# Mutating a minibinder against MsrB

The target is bacterial peptide methionine sulfoxide reductase MsrB.

Target sequence: MDREKLKEKLSNDEFDITQNKGTEAPFSGKYLDNKEIGLYRCVCCNAELFSSKHKYDSGSGWPSFYDVISHDNLSLINDTSHGMMRTEVTCANCGSHLGHVFNDGPRPTNLRYCINSLSLKFENESI

Starting binder: MSREERHEILLKELAKKLRRWSDEHGVKSPDLRRSIIRFGKASARSFLIEGLTPDEAREKLGIWDKKEFGKYLSKESREVLLDILHEAYKALV

A model of the two together, with the target as the first chain:
């Protein structure tokens, strides 16, 4: 989806997060405390990214997932700027910035996908 | 002392500074005070993990502080808050 169509579809904050690699403030995200059962899709292209069954309370201030629906739907980008290695998580379908992944997560994966609520659209799973 | 222990001590000192700042700037809501303190500590931890410089961290804090607390705090109070958070992060790196 081109940049102008995204500007029309997204709020300014959603656009900044997904297109300009922004980060929402800690404890500000609408999905931080979401306990509903369902799917978290890319806000830009609607690709399936995360499931509520992998979501957990990390205490970090951002939505945290220990696993993903499909690794094919995410791209990981190592960023060594600022003298430290960071692993960015993007949507594989549209390239939108989602957040980062860290190795300090819980079993079974030991991973923490630290994701901006503003990059996601939650779809409550009906029975 | 490990680096992690040093960071926890400094984050406790940050929380103390934010409580004093809250009293001096008329932040009477316990919920707002708690939100500001947890915001400060979580931001600092995140910036350390991301490897931000103090200047990069200050820039993010300025944006976040205005969005999250701009309707509860005067501009003057937010500027002092930003200075406290910036100095705390400089001590952590």
């Amino acid at each position: 989806m081109d940049r102008e169509k995204l500007k029309e579809k997204l709020s300014n904050d959603e656009f900044d997060i997904t297109q300009n690699k922004g980060t929402e403030a800690p404890f500000s995200g609408k999905y931080l405390d979401n306990k509903e059962i369902g799917l978290y899709r890319c806000v830009c292209c609607n690709a399936e990214l995360f499931s509520s069954k992998h979501k957990y309370d990390s205490g970090s201030g951002w939505p945290s997932f220990y696993d993903v629906i499909s690794h094919d739907n995410l791209s990981l980008i190592n960023d060594t700027s600022h003298g430290m290695m960071r692993t960015e998580v993007t949507c594989a379908n549209c390239g939108s910035h989602l957040g980062h992944v860290f190795n300090d997560g819980p079993r079974p994966t030991n991973l923490r996908y630290c994701i901006n609520s503003l990059s996601l659209k939650f779809e409550n799973e009906s029975i | 002392m490990s680096r992690e222990e040093r960071h926890e001590i400094l984050l406790k000192e940050l929380a103390k500074k934010l409580r004093r700042w809250s009293d001096e700037h008329g932040v009477k809501s316990p919920d707002l005070r708690r939100s500001i303190i947890r915001f400060g500590k979580a931001s600092a931890r995140s910036f350390l993990i991301e490897g931000l410089t103090p200047d990069e961290a200050r820039e993010k804090l300025g944006i976040w502080d205005k969005k999250e607390f701009g309707k509860y705090l005067s501009k003057e109070s937010r500027e002092v808050l930003l200075d406290i958070l910036h100095e705390a992060y400089k001590a952590l790196v």

All structures and binding outcomes here are computed predictions, not measurements.

## A42F, E50S, L52Q and K67R

Problem: How do these mutations compare with the starting design?

Solution: Predicted binding is far weaker, and the start remains the running best. Originally, binder Ala42 rests against target Pro26 and Phe27, binder Glu50 meets target Arg86, and binder Lys67 forms a salt bridge with target Asp13. The variant has no reliable pose. Phenylalanine may overfill the space that alanine occupies, though no mutation is tested separately.

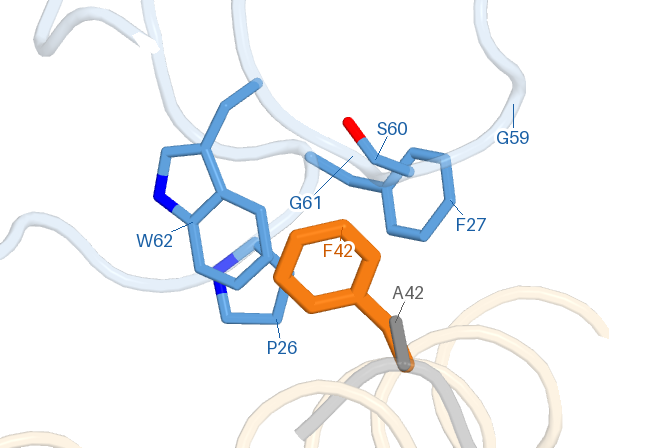
A42F overlaid on the earlier pose, with the old side chain gray, the new one orange and target residues, including Pro26, Phe27 and Trp62, blue. Here and below, any dashes link polar atoms that lie close in one sampled model; the description keeps to bonds found in a majority of the models.

## R38F and L48M

Problem: What follows from these mutations in helix 2?

Solution: They are predicted to diminish binding greatly and are dropped. In the start, binder Arg38 lies against target Phe27, while binder Leu48 only grazes target Met84. The model cannot place the variant with confidence. A rigid ring may be a poor substitute for arginine's flexible chain and polar tip.

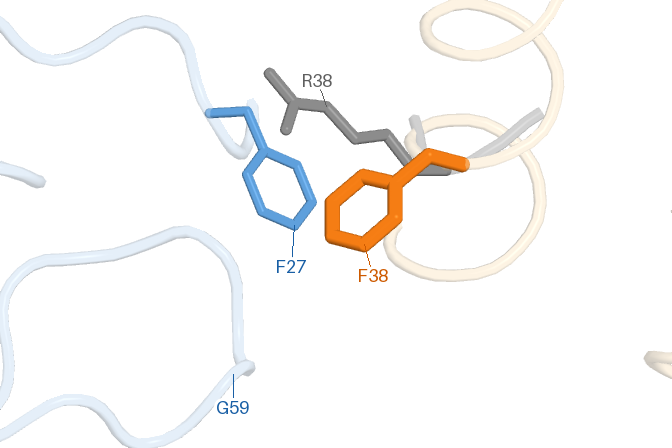
R38F overlaid on the earlier pose, with target Phe27 and Gly59.

## S46E and I49E

Problem: How does helix 2 fare with these added glutamates?

Solution: They are predicted to boost binding greatly, making this variant the running best. Binder Glu46 keeps serine's contact with target Trp62 and adds a salt bridge to target Arg86. Binder Glu49 keeps isoleucine's contact with target Phe102 and pairs with target Arg112. Nearby, binder Glu50 gains contact with target His82, and binder Gly51 forms a backbone hydrogen bond with target Gly83. Complementing the arginines' positive charge probably helps, though neither mutation can be credited alone.

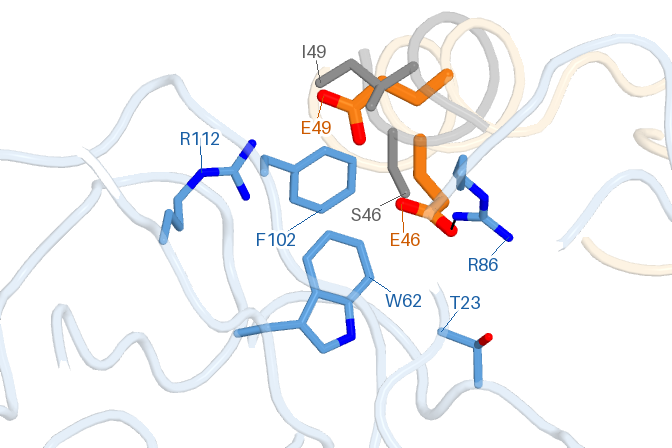
S46E and I49E with target Trp62, Arg86, Phe102 and Arg112.

## S35R, R45E, E49F and E68A

Problem: What do these mutations across helices 2 and 3 do?

Solution: Predicted binding is stronger, and all are carried forward. Binder Arg35, replacing a serine with no steady partner, lies against target Phe27 and forms a salt bridge with target Asp33. Binder Phe49 gives up glutamate's contacts to settle among target Asp79, Ser81, Met84 and Arg86, with backbone hydrogen bonds to target Ser81 and His82. Binder Ala68 meets target Phe27 where glutamate met target Ala25, while binder position 45 has no steady contact before or after.

The pose shifts too: binder Phe39 gains target Phe27, binder Ala42 trades that ring for target Trp62, and binder Glu46 trades the tryptophan for a hydrogen bond to target Thr23. Broader packing and the new charge pair plausibly outweigh the lost bridge to target Arg112.

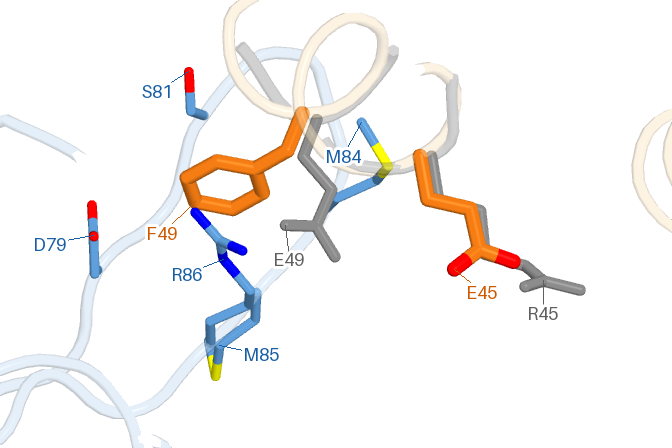
E49F and R45E, with the old binder overlaid on the new pose, beside target Asp79, Ser81, Met84 and Arg86.

## K16V

Problem: Does replacing this helix 1 lysine with valine matter?

Solution: The variant is more likely to bind, by the model, and becomes the running best. Neither side chain steadily touches the target, so direct contacts do not explain the gain. Elsewhere, binder Arg38 gains a hydrogen bond to the backbone of target Ser60, and binder Glu46 returns from target Thr23 to Trp62. The effect may come indirectly, through how the helices sit together.

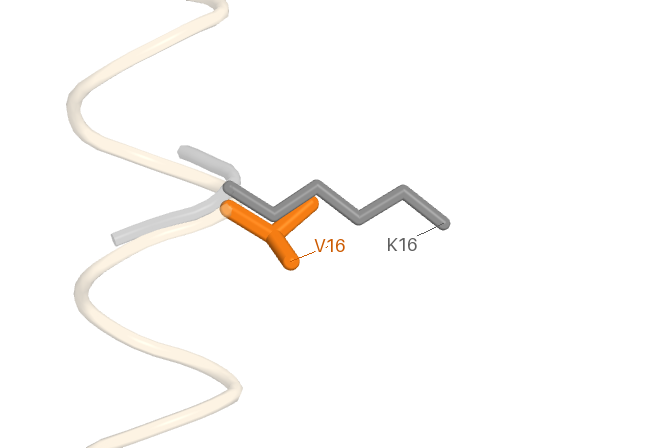
K16V, with no target residue close enough to be drawn.

## R38N and E45F

Problem: What happens when helix 2 takes an asparagine and a phenylalanine?

Solution: The pair is predicted to be neutral and is not kept. Like arginine, binder Asn38 touches target Phe27, but it hydrogen-bonds to the backbone of target Gly59 instead of Ser60. Binder Glu45 only brushes target Arg86, and its replacement has no steady partner. Position 38 therefore seems able to manage with an uncharged hydrogen-bond donor.

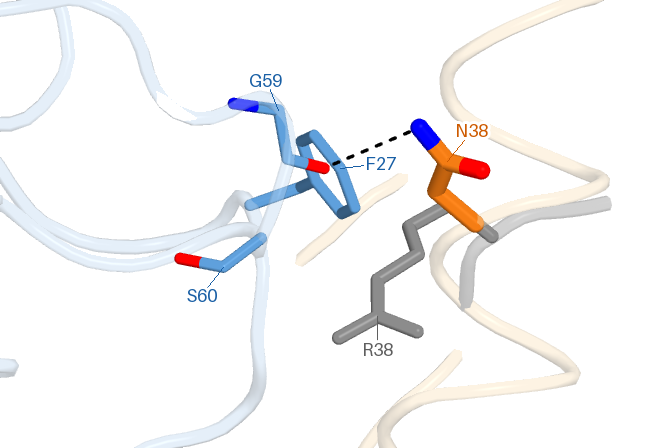
R38N with target Phe27, Gly59 and Ser60.

## F39I and E46Y

Problem: How does the running best respond to these helix 2 mutations?

Solution: They are predicted to be strongly deleterious and are discarded. Binder Ile39 keeps target Phe27 but loses phenylalanine's contact with target Pro26. Binder Tyr46 touches target Thr23, giving up target Trp62 and the salt bridge to target Arg86. The pose shifts, and binder Arg35 loses its partners as well. Both the missing ring and the missing charge could contribute.

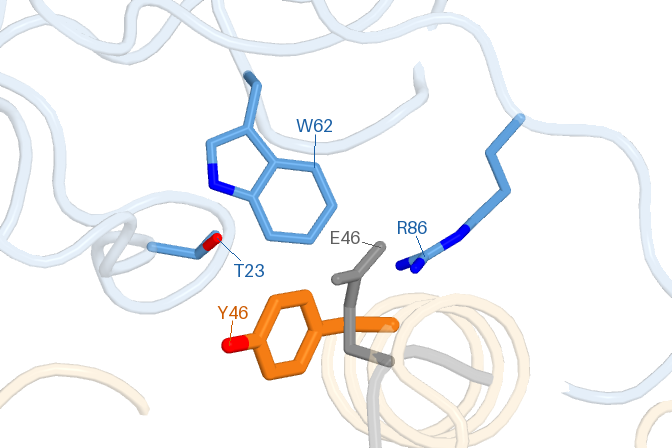
E46Y with target Thr23, Trp62 and Arg86.

## A42I, E46D, F49M and A68G

Problem: What comes of resizing these side chains?

Solution: The variant is far less likely to bind, by the model, so the running best stands. No dependable pose emerges. Isoleucine may crowd target Pro26 and Trp62, aspartate may fall short of target Arg86, and methionine lacks the flat ring that lies by target Met84. Glycine removes the methyl group of binder Ala68, beside target Phe27. These effects cannot be separated.

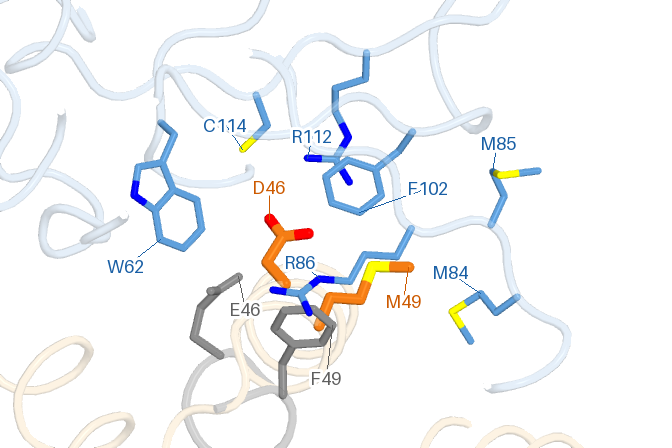
F49M and E46D with target Trp62, Met84, Arg86, Phe102 and Arg112.

## F49K and W64E

Problem: What is the effect of exchanging these aromatic residues for charged ones?

Solution: Predicted binding is much weaker, and neither mutation is kept. In the running best, binder Phe49 nestles by target Met84 and Arg86, while binder Trp64, on helix 3, covers the target loop from Thr23 to Pro26. The variant's placement is uncertain. Besides removing broad packing surfaces, the mutations may bring like charges near target Arg86 and Glu24.

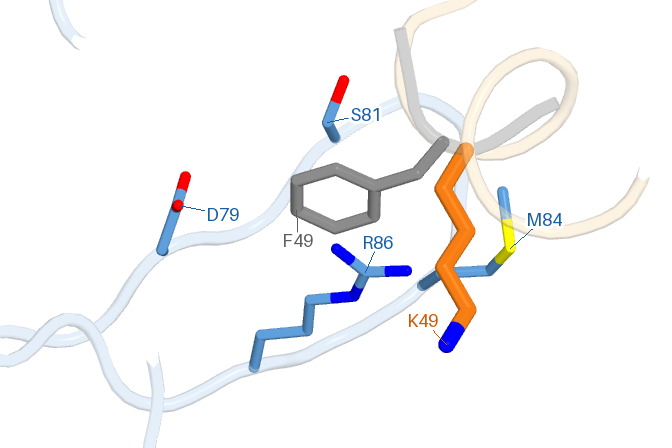
F49K overlaid on the earlier pose, with target Asp79, Ser81, Met84 and Arg86.

## R35M, F49K, L52V and W64Y

Problem: Where does this combination stand against the running best?

Solution: It is predicted to diminish binding sharply and is set aside. With no trustworthy pose, the reasons are inferred. Methionine cannot reproduce binder Arg35's salt bridge with target Asp33, lysine again replaces the ring of binder Phe49, and tyrosine offers less surface than binder Trp64. Binder Leu52, in a loop, has no steady target contact to lose.

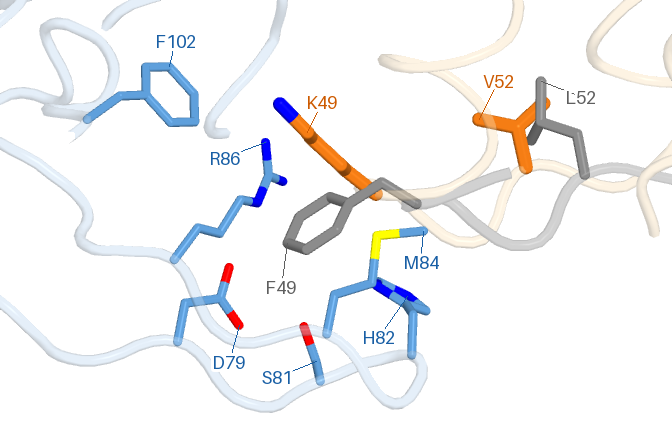
F49K and L52V with target Asp79, Ser81, His82, Met84 and Arg86.

## I9L, R35H, R38Y and Y72F

Problem: How does the model judge these scattered mutations?

Solution: They are predicted to be highly deleterious, leaving the running best unchanged. The variant finds no convincing pose. Binder Ile9 and Tyr72 have no steady target contacts, so suspicion falls on binder Arg35 and Arg38, which both lie against target Phe27. Their ring-bearing replacements may be unable to keep the polar links to target Asp33 and Ser60.

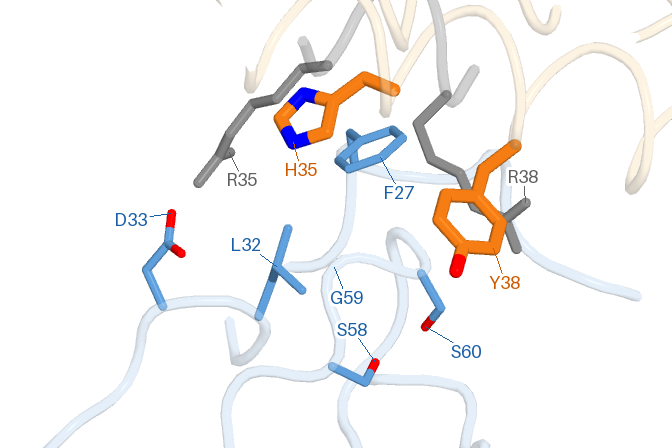
R38Y and R35H with target Phe27, Asp33, Gly59 and Ser60.

## K67R

Problem: What does exchanging lysine for arginine do on helix 3?

Solution: Predicted binding is about the same, and lysine stays. Either binder residue forms a salt bridge with target Asp13, suggesting that charge matters more than shape here. The earlier loss involving K67R therefore probably comes from its companion mutations, although the background differs.

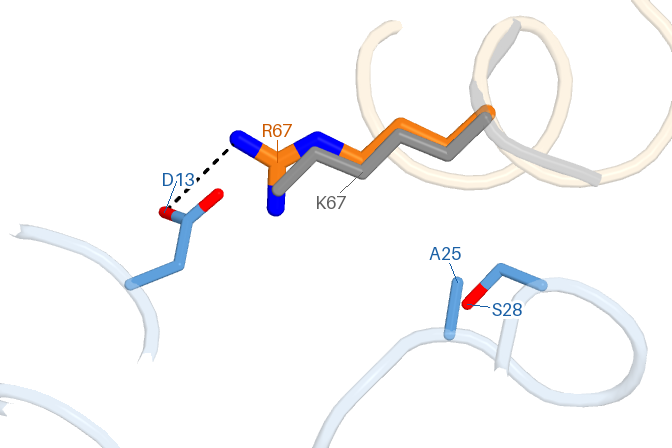
K67R with target Asp13, Ala25 and Ser28.

## E46Y, E50H, G51T and K67N

Problem: What results from these mutations in helix 2, the following loop and helix 3?

Solution: By the model, the variant is much less likely to bind, and it is dropped. Its pose is unresolved, but uncharged residues cannot keep the salt bridges from binder Glu46 to target Arg86 and from binder Lys67 to target Asp13. Binder Glu50 and Gly51 only skim target His82, though replacing a loop glycine could also strain the backbone.

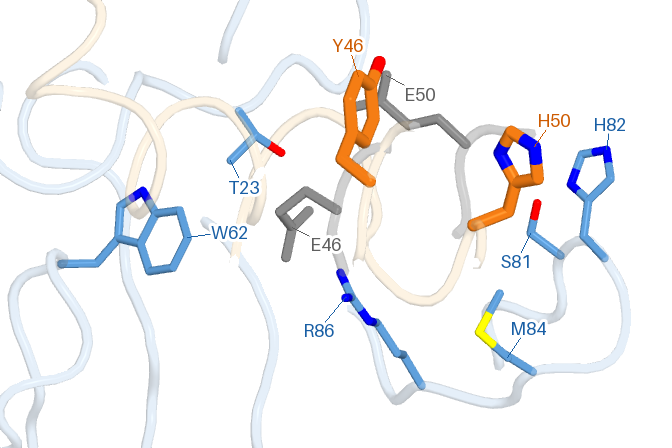
E46Y and E50H overlaid on the earlier pose, with target Thr23, Trp62, His82 and Arg86.

## K67V and A68L

Problem: How do branched hydrophobic residues fare at these helix 3 positions?

Solution: Predicted binding is far weaker, so both are rejected. Binder Val67 loses the bridge to target Asp13, and binder Leu68 touches target Ser28 instead of Phe27. Binder Arg38 also loses target Ser60, and binder Trp64 loses target Thr23. A new hydrogen bond from binder Arg3 to the backbone of target His82 apparently does not compensate. Lost charge and added bulk may together unsettle helix 3.

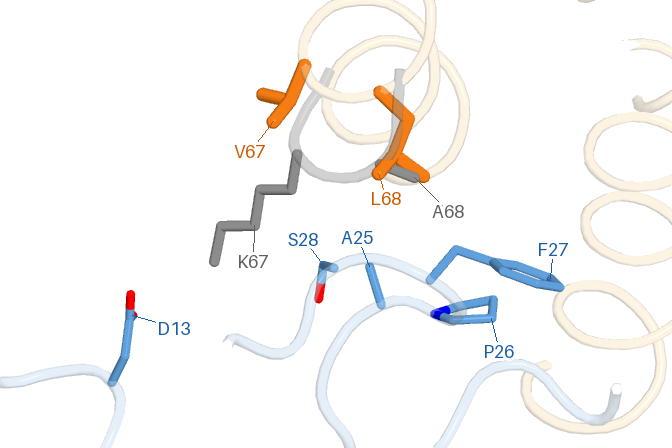
A68L and K67V with target Asp13, Phe27 and Ser28.

## R38H and F49E

Problem: What happens when position 38 takes histidine and position 49 returns to glutamate?

Solution: The pair is predicted to diminish binding greatly and is not carried forward. Binder His38 keeps target Phe27 but loses target Ser60. Binder Glu49 retains a backbone hydrogen bond to target His82 and forms a salt bridge with target Arg86, yet loses target Asp79, Ser81 and Met84. Although glutamate features in an earlier gain over isoleucine, this pose seems to favor phenylalanine's broad packing. Histidine may share the blame.

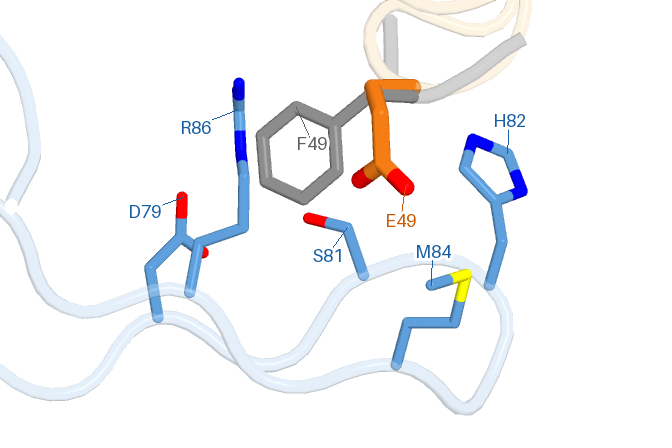
F49E with target Asp79, Ser81, His82, Met84 and Arg86.

## E50R

Problem: What does reversing this charge at the end of helix 2 do?

Solution: It is predicted to be neutral, and glutamate is retained. Binder Glu50 only grazes target Ser81 and His82, whereas arginine hydrogen-bonds to target Thr23 and the backbone of target Lys21. Meanwhile, binder Arg38 trades its bond to target Ser60 for contact with target Gly59, and binder Glu46 moves from target Trp62 to Thr23. The gains and losses may cancel.

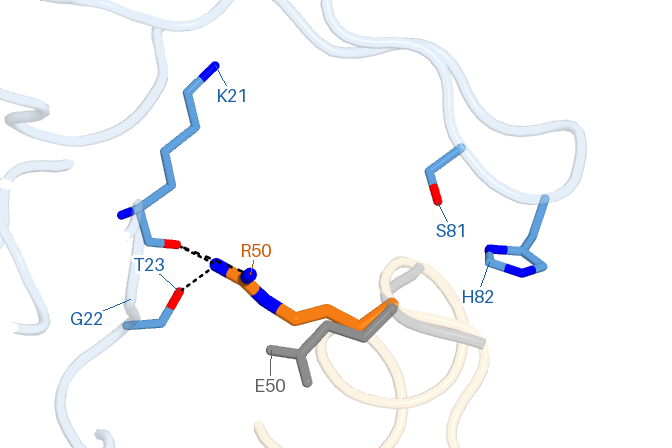
E50R with target Lys21, Thr23, Ser81 and His82.

## R38K, E45D, F49V and K67G

Problem: How do these smaller side chains affect the design?

Solution: They are predicted to be severely deleterious, and the running best holds. The model offers no reliable placement. Valine probably cannot fill binder Phe49's site by target Met84, and glycine cannot pair with target Asp13. The other mutations preserve charge, although lysine may not reproduce binder Arg38's hydrogen bond to target Ser60.

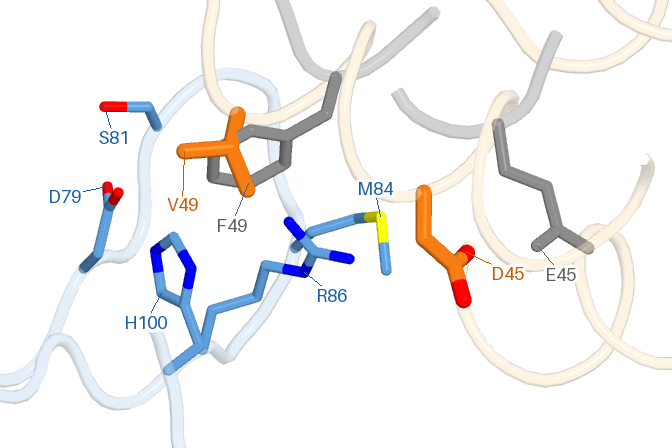
F49V and E45D with target Asp79, Ser81, Met84, Arg86 and His100.

## What MsrB wants from a binder

The overall best carries K16V, S35R, R45E, S46E, I49F and E68A. Its predicted binding is far stronger than the start's, and its interface is modelled with confidence.

Final binder: MSREERHEILLKELAVKLRRWSDEHGVKSPDLRRRIIRFGKASAEEFLFEGLTPDEAREKLGIWDKKAFGKYLSKESREVLLDILHEAYKALV

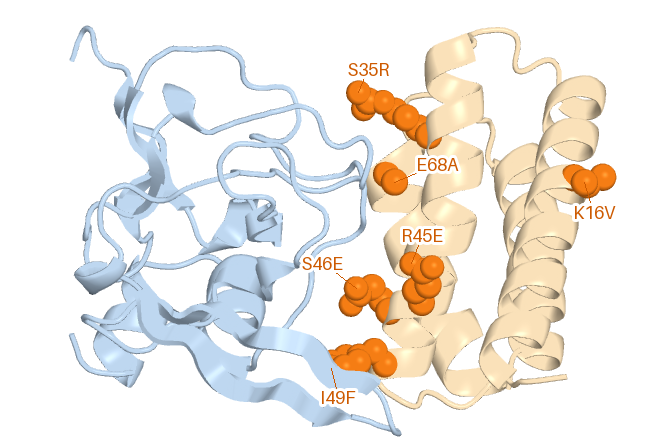
The final complex, with the target pale blue, the binder pale orange and side chains that differ from the start as orange spheres.

The predictions favor aromatic packing supported by matched charges on helices 2 and 3. Binder Phe39 covers target Pro26 and Phe27, binder Trp64 lies along target Thr23 to Pro26, and binder Phe49 sits among target Asp79, Ser81, Met84 and Arg86. The favored charges are binder Arg35 opposite target Asp33, binder Glu46 opposite target Arg86, and lysine or arginine at binder position 67 opposite target Asp13.

Between these anchors, the model favors small alanines at binder positions 42 and 68, and arginine or asparagine at 38, able to touch target Phe27 and hydrogen-bond to the nearby backbone. Binder positions 45 and 50 appear more tolerant, while binder Val16 is predicted to help without direct contact.

The predictions disfavor variants that strip away the aromatic anchors, remove the paired charges, enlarge the alanines or put a ring at binder position 38. Because those mutations come in combinations, each warning about a single position remains an inference.